A methionine on a helix of the FeoA domain-containing protein from Desulfovibrionales marks the site considered here. Leucines and an alanine lie near it, along with a lysine and a β-strand whose backbone is open to hydrogen bonding.

The target sequence is: MGAYPLNHFPSGSKVTISSLNAGNGARSKLYAMGLTPGTSIEITSCGGGPCRMKVRNSELVLGQGLASKILAFSSE

The starting design, a minibinder of 71 residues, is: GEVWVDDDGNIDLFYEADKGGKNYFHALNRKKFKSEEEIVERVREIFKDAPELSEKSKEEIVRAVREAWRQ

Predicted starting complex, target first:
């Protein structure tokens, strides 16, 4: 199973973050919110609009431009 | 909210809602927009998914996006 952009996965997917290929400023913000390599998250929706996910105890809404730069693989 | 031009030349937009329980983060590629008004229109579409933002906050964000566009 390879790593795919976050916007590849259907709603409800549980994924493990592999890499964040965003610029340094964006990556720093994402890390501060807990979105780091090795972290497992649940994607609540990602069809056609922004990707919504639960990270720690917060909801994170990412535009498609950022979601496409974050690679993850499916978790069980 | 925070608006800045990142290392890739994108206009990054970050804002918090619901006392930090909901966070929004968008990176807008300036090369995909033909005009300042086009990128502002995209930002207003983004606001449709963030009903928690006041009109004052929305105006501040739009102003910051226009400034970032002009860089």
């Amino acid at each position: 199973m390879g790593a795919y952009p976050l916007n590849h996965f259907p709603s409800g997917s549980k994924v493990t973050i592999s890499s964040l290929n965003a610029g340094n400023g964006a990556r720093s913000k994402l890390y501060a919110m807990g979105l780091t390599p090795g972290t497992s998250i649940e994607i609540t929706s990602c069809g056609g609009g922004p990707c919504r996910m639960k990270v720690r105890n917060s909801e994170l809404v990412l535009g498609q431009g950022l979601a496409s730069k974050i690679l993850a693989f499916s978790s069980e | 909210g925070e608006v800045w031009v990142d290392d890739d030349g994108n206009i990054d937009l970050f804002y918090e809602a619901d006392k930090g329980g909901k966070n929004y983060f968008h990176a807008l590629n300036r090369k995909k927009f033909k005009s300042e008004e086009e990128i502002v229109e995209r930002v207003r579409e983004i606001f449709k998914d963030a009903p928690e933002l006041s009109e004052k906050s929305k105006e501040e964000i739009v102003r910051a996006v226009r400034e970032a566009w002009r860089q």

All structures and outcomes are computed rather than measured, with each change in binding reflecting how a structure prediction model scores the variant's interface.

The binder lays its third strand alongside the target strand, with G21, N23 and F25 making backbone hydrogen bonds along target E59, V61 and G63. Binder F14 and N23 rest on the methionine, M33, while F25 lies among target A26, K29, L30, L62 and L66. Binder E2 forms a salt bridge with target K29. Every substitution is made in the binder, and each variant is built on and compared with the baseline, the best design so far.

The first variant combines W4Y and N23Y and scores about level with the baseline. On the first strand, Y4 settles against target K29, which the tryptophan only grazes. On the third, Y23 keeps the asparagine's backbone bonds and its contact with target M33, and also reaches target S58. The added contacts bring no evident benefit, and the starting design remains the baseline.

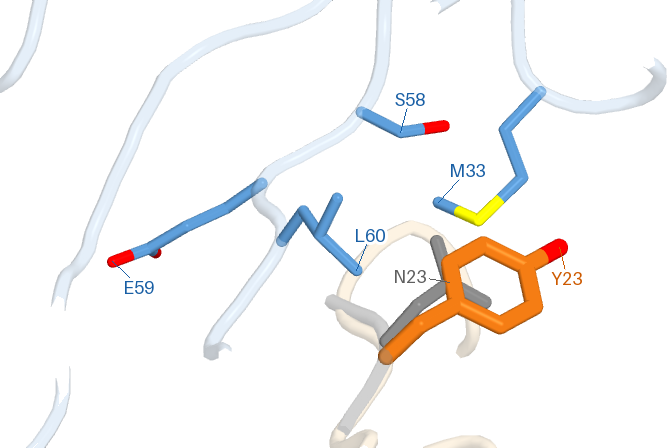
N23Y is shown near target M33, S58, E59 and L60, with the old side chain gray, the new one orange and target residues blue. The close-ups each come from a single predicted structure, whose polar contacts are dashed; the discussion ignores those that don't recur across predictions.

Pairing F14I with F25M is predicted to weaken binding. These substitutions remove the second-strand ring that covers target M33 and the third-strand ring that sits among the target's leucines. The variant has no reliably modelled position, so its new contacts are unknown. Both replacements are hydrophobic, which suggests that shape also matters at one or both positions.

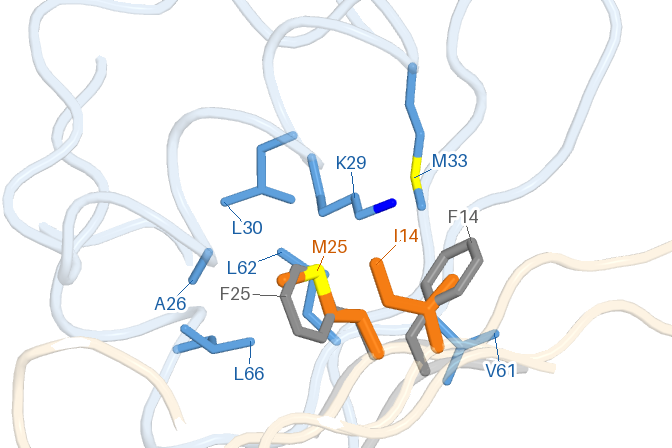
F25M and F14I are shown with target A26, K29, L30, M33, L62 and L66.

With F25V and H26V, the design scores below the baseline. Valine suits a β-strand, but it is probably too short to span the nonpolar surface that F25 covers. Next door, it replaces a histidine that lies against G63 in a target loop. Either loss could be responsible, and the predicted complex is too uncertain to separate them.

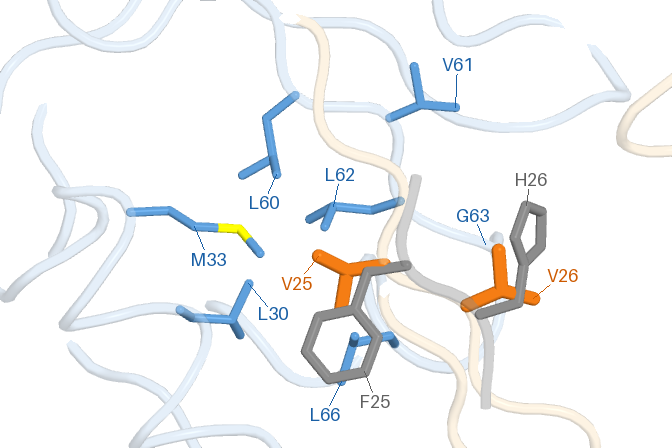
F25V and H26V appear beside target L30, M33, L62, G63 and L66.

The variant carrying K22W and F25W is far inferior by the score. In the baseline, binder K22 lies along target E59, and F25 fits between the target's helices and strand. The larger indole may overfill that space, while K22W removes a positive charge beside a glutamate. Both explanations are inferences, since neither tryptophan can be placed with confidence.

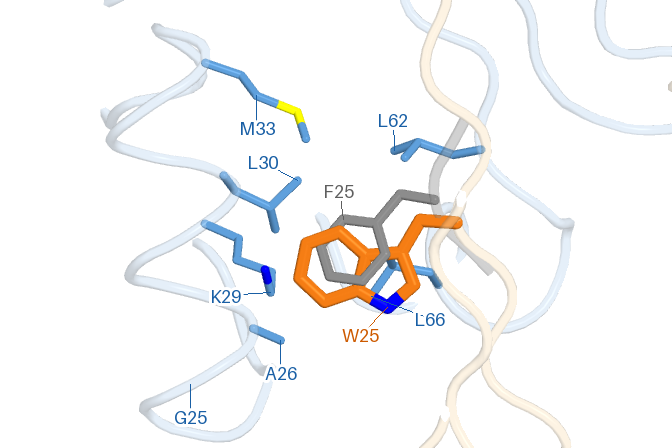
F25W is drawn among target A26, K29, L30, M33, L62 and L66.

Introducing D12V and Y24P is predicted to diminish binding greatly. Binder D12, on the second strand, only brushes target A26, whereas Y24 rests on target V61 in the middle of the paired strand. Proline lacks an amide hydrogen and restricts the backbone, so it may distort the hydrogen-bonding residues on either side. No dependable structure confirms this, and D12V may contribute.

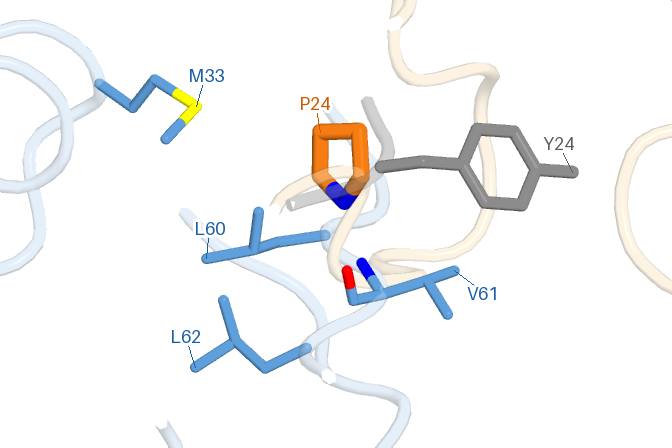
Y24P is laid onto the earlier design's pose, near target M33, L60, V61 and L62.

Y24K together with A27M underperforms by a wide margin in silico. Lysine puts a flexible, charged chain where an aromatic face meets target V61. Binder A27, further along the third strand, holds its methyl group against target L66, and a methionine may need more room than is available there. Where the new side chains lie is unresolved.

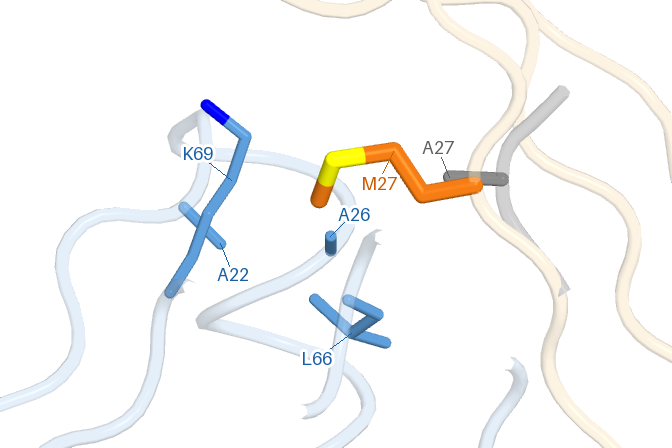
A27M is shown with target A22, A26, L66 and K69.

A variant with F14Q and Y24F scores below the baseline. Y24F keeps the ring that meets target V61 and loses only a hydroxyl, while F14Q offers target M33 a polar amide in place of a nonpolar partner. The glutamine is the larger chemical change, but without a trustworthy model of the complex the loss cannot be assigned to it.

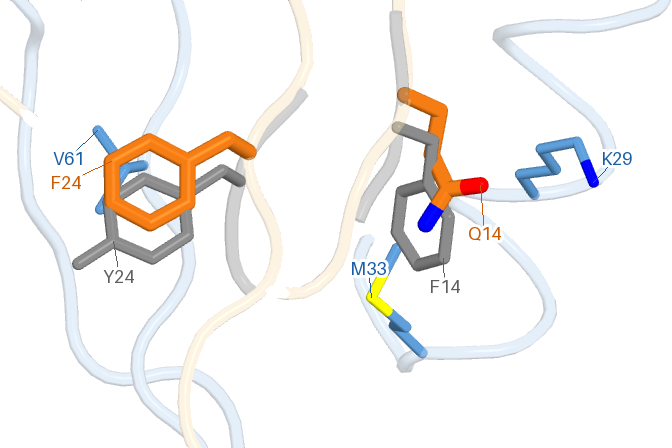
F14Q and Y24F appear with target K29, M33 and V61.

The substitutions E2Q and D7L are predicted to weaken binding. Glutamine has about the reach of E2, on the first strand, but lacks the charge for its salt bridge with target K29. Binder D7 sits in a loop and scarcely meets target N24. Loss of the ion pair is a plausible cause, although the variant's placement is uncertain and the leucine may carry its own cost.

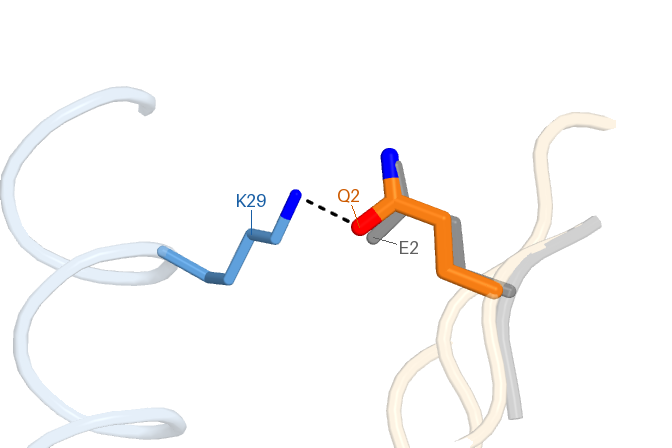
E2Q is drawn beside target K29.

When Y24L is combined with H26Q, the design scores far below the baseline. The original residues present flat rings to target V61 and G63, respectively, from the same face of the binder strand. A branched leucine and a flexible glutamine may cover that surface poorly, though the prediction gives no firm picture of their contacts.

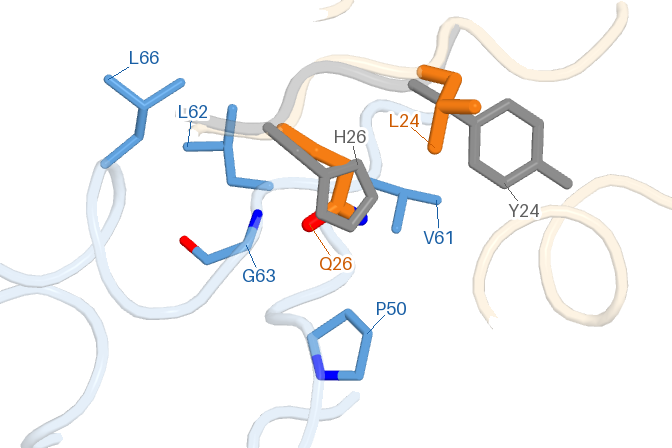
H26Q and Y24L are shown near target P50, V61, L62, G63 and L66.

N10Q with F25K is predicted to diminish binding sharply. N10Q is a mild change at a second-strand position that only skims target K69. F25K, by contrast, would bring a charge among target L30, L62 and L66, close to the like charge of target K29. The cost of stripping water from that lysine is a likely explanation, but no reliable bound arrangement emerges.

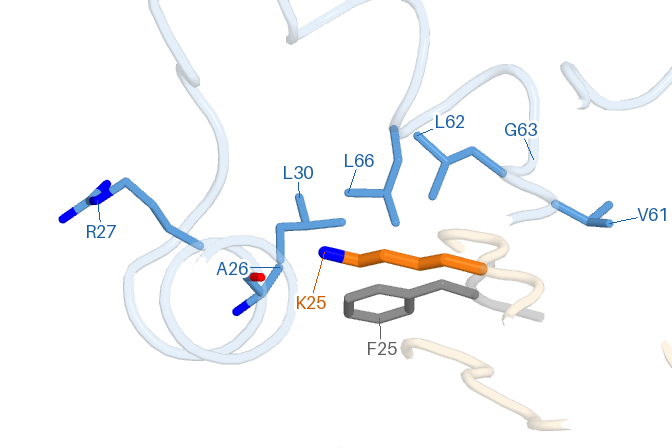
F25K is laid onto the earlier design's pose, among target A26, R27, L30, L62 and L66.

The pair A17K and H26V is much inferior by the score. Binder A17 is a loop residue with no consistent target contact, and H26V again removes the ring that meets target G63. The recurrence casts suspicion on the valine. However, the earlier variant containing it loses less, so the lysine may also matter. The baseline contacts do not explain that difference, and the new ones are undetermined.

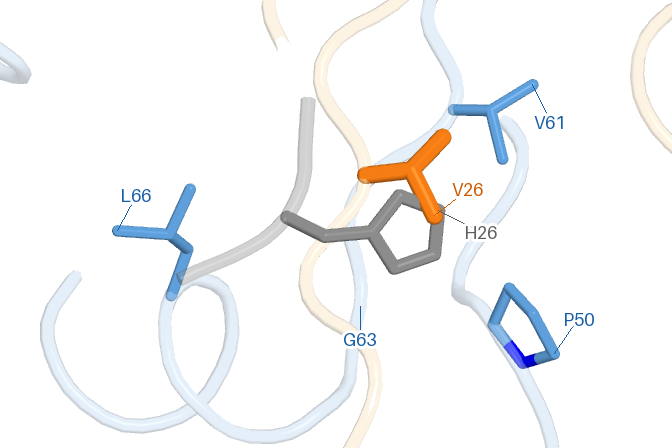
H26V appears with target P50, V61, G63 and L66.

Combining D7S with F25K gives a design that underperforms heavily in silico. The serine replaces a loop aspartate at the fringe of the interface, and the lysine again replaces the ring among the target's leucines. The complex cannot be modelled with confidence. A similar loss with a different companion substitution supports the inference that this patch disfavors a charge.

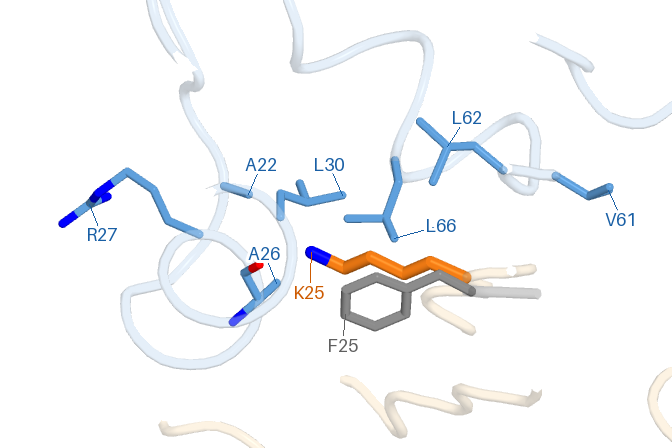
F25K is overlaid on the earlier design's pose, with target A22, A26, R27, L30, L62 and L66.

The variant bearing K22V and H26Y is predicted to strengthen binding greatly. Y26 keeps the histidine's contact with target G63 and extends to target P50. Proline and glycine both suit an aromatic neighbor, one offering a ring to stack on and the other an unobstructed backbone. V22 touches target E59 and V61 only lightly, but valine favors the β conformation and may steady the strand. Elsewhere, binder E2 gains packing against target K29, and binder G20 loses a backbone hydrogen bond to target S58. Neither substitution is tested alone, so the gain belongs to the pair, and both are carried into the new baseline.

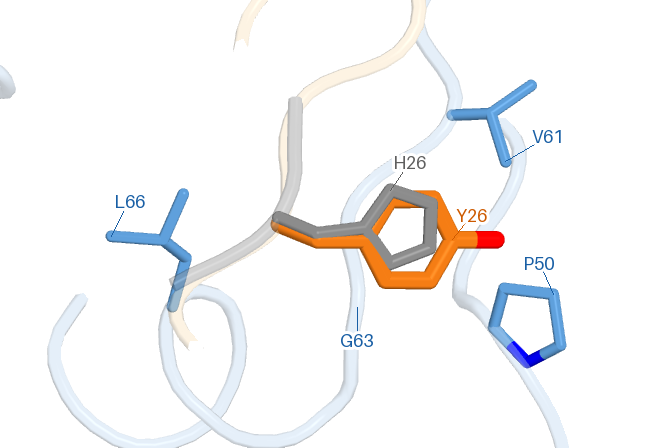
H26Y is shown with target P50, V61, G63 and L66.

On this background, F14Y and F25R score far below the baseline. Binder F14 now lies against target K29 as well as M33, and tyrosine would add a hydroxyl near that contact. Arginine at position 25 probably meets the same difficulty as lysine, bringing a positive charge to a largely nonpolar surface. The variant's geometry is uncertain, and neither substitution is kept.

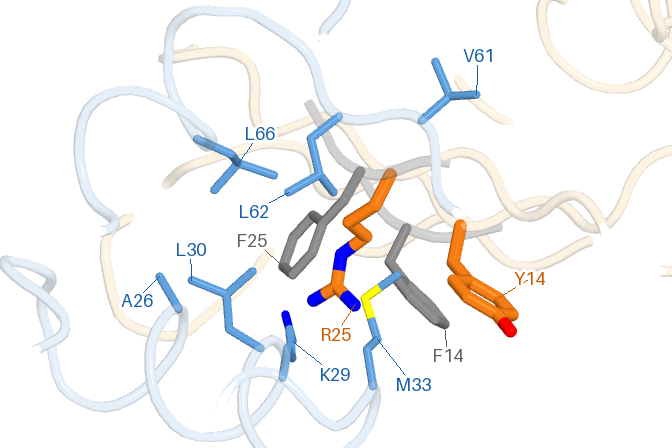
F25R and F14Y are drawn with target A26, K29, L30, M33, L62 and L66.

D12N paired with F14L outperforms the baseline in silico. L14 meets target K29 and M33 just as the phenylalanine does, so this contact apparently needs no aromatic ring. N12, like the aspartate, only grazes target A26, and binder E2 gives up its extra packing on K29 while retaining the salt bridge. These contacts do not explain the gain, which may come from a better fit of leucine or from removing the charge at position 12. Both substitutions join the baseline.

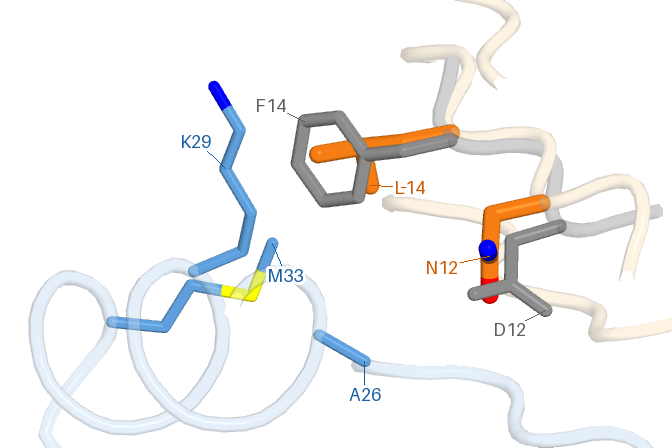
F14L and D12N appear beside target A26, K29 and M33.

A variant with N23K and Y24A is predicted to weaken binding. K23 preserves the backbone bonds to target E59 and V61 and the contact with target M33, but A24 hardly reaches V61, which the tyrosine covers. Binder F25 gains contact with M33, and binder D49 gains a backbone hydrogen bond to target R52. These additions apparently fail to offset the lost ring, the new charge or both, and the baseline stands.

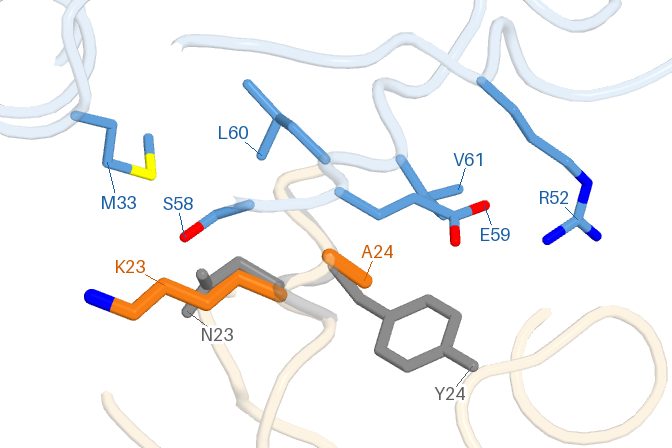
N23K and Y24A are shown with target M33, R52, S58, E59 and V61.

The best design overall carries D12N, F14L, K22V and H26Y. It scores far above the starting design, and its interface is predicted with confidence.

Its sequence is: GEVWVDDDGNINLLYEADKGGVNYFYALNRKKFKSEEEIVERVREIFKDAPELSEKSKEEIVRAVREAWRQ

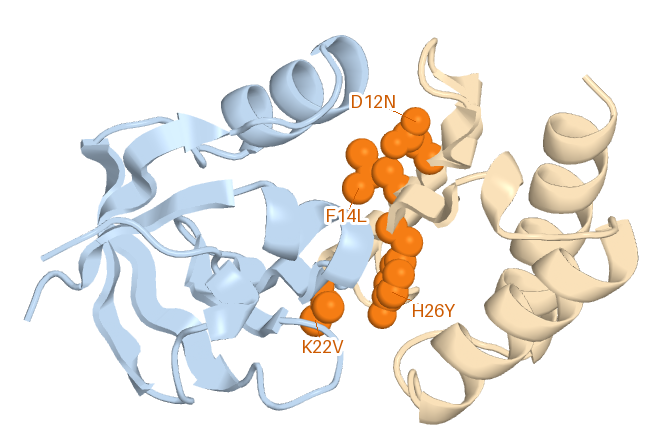
The whole final complex is shown with the target pale blue, the binder pale orange and the side chains that differ from the start as orange spheres.

For this target, the predictions favor a binder strand that pairs with the backbone of target E59, V61 and G63 and sets a phenylalanine, F25, against the patch around target L30, L62 and L66. Aromatic residues are favored on either side, with Y24 on target V61 and Y26 on target G63, the latter accompanied by valine at position 22. The contact between Y26 and target P50 does not persist in the final model, so it is a less certain guide. Beside the strand, the best design covers target M33 and K29 with L14, introduced together with a neutral N12. It also keeps N23 against M33, W4 and the acidic E2 against K29, and a small A27 against L66.

The predictions disfavor every variant that replaces F25, whether with a smaller, larger, more flexible or charged side chain. They also disfavor those that replace Y24, remove the ring at position 26, enlarge A27 or neutralize E2. Because the substitutions all come in pairs, these preferences are best supported where they recur, at binder positions 24 to 26.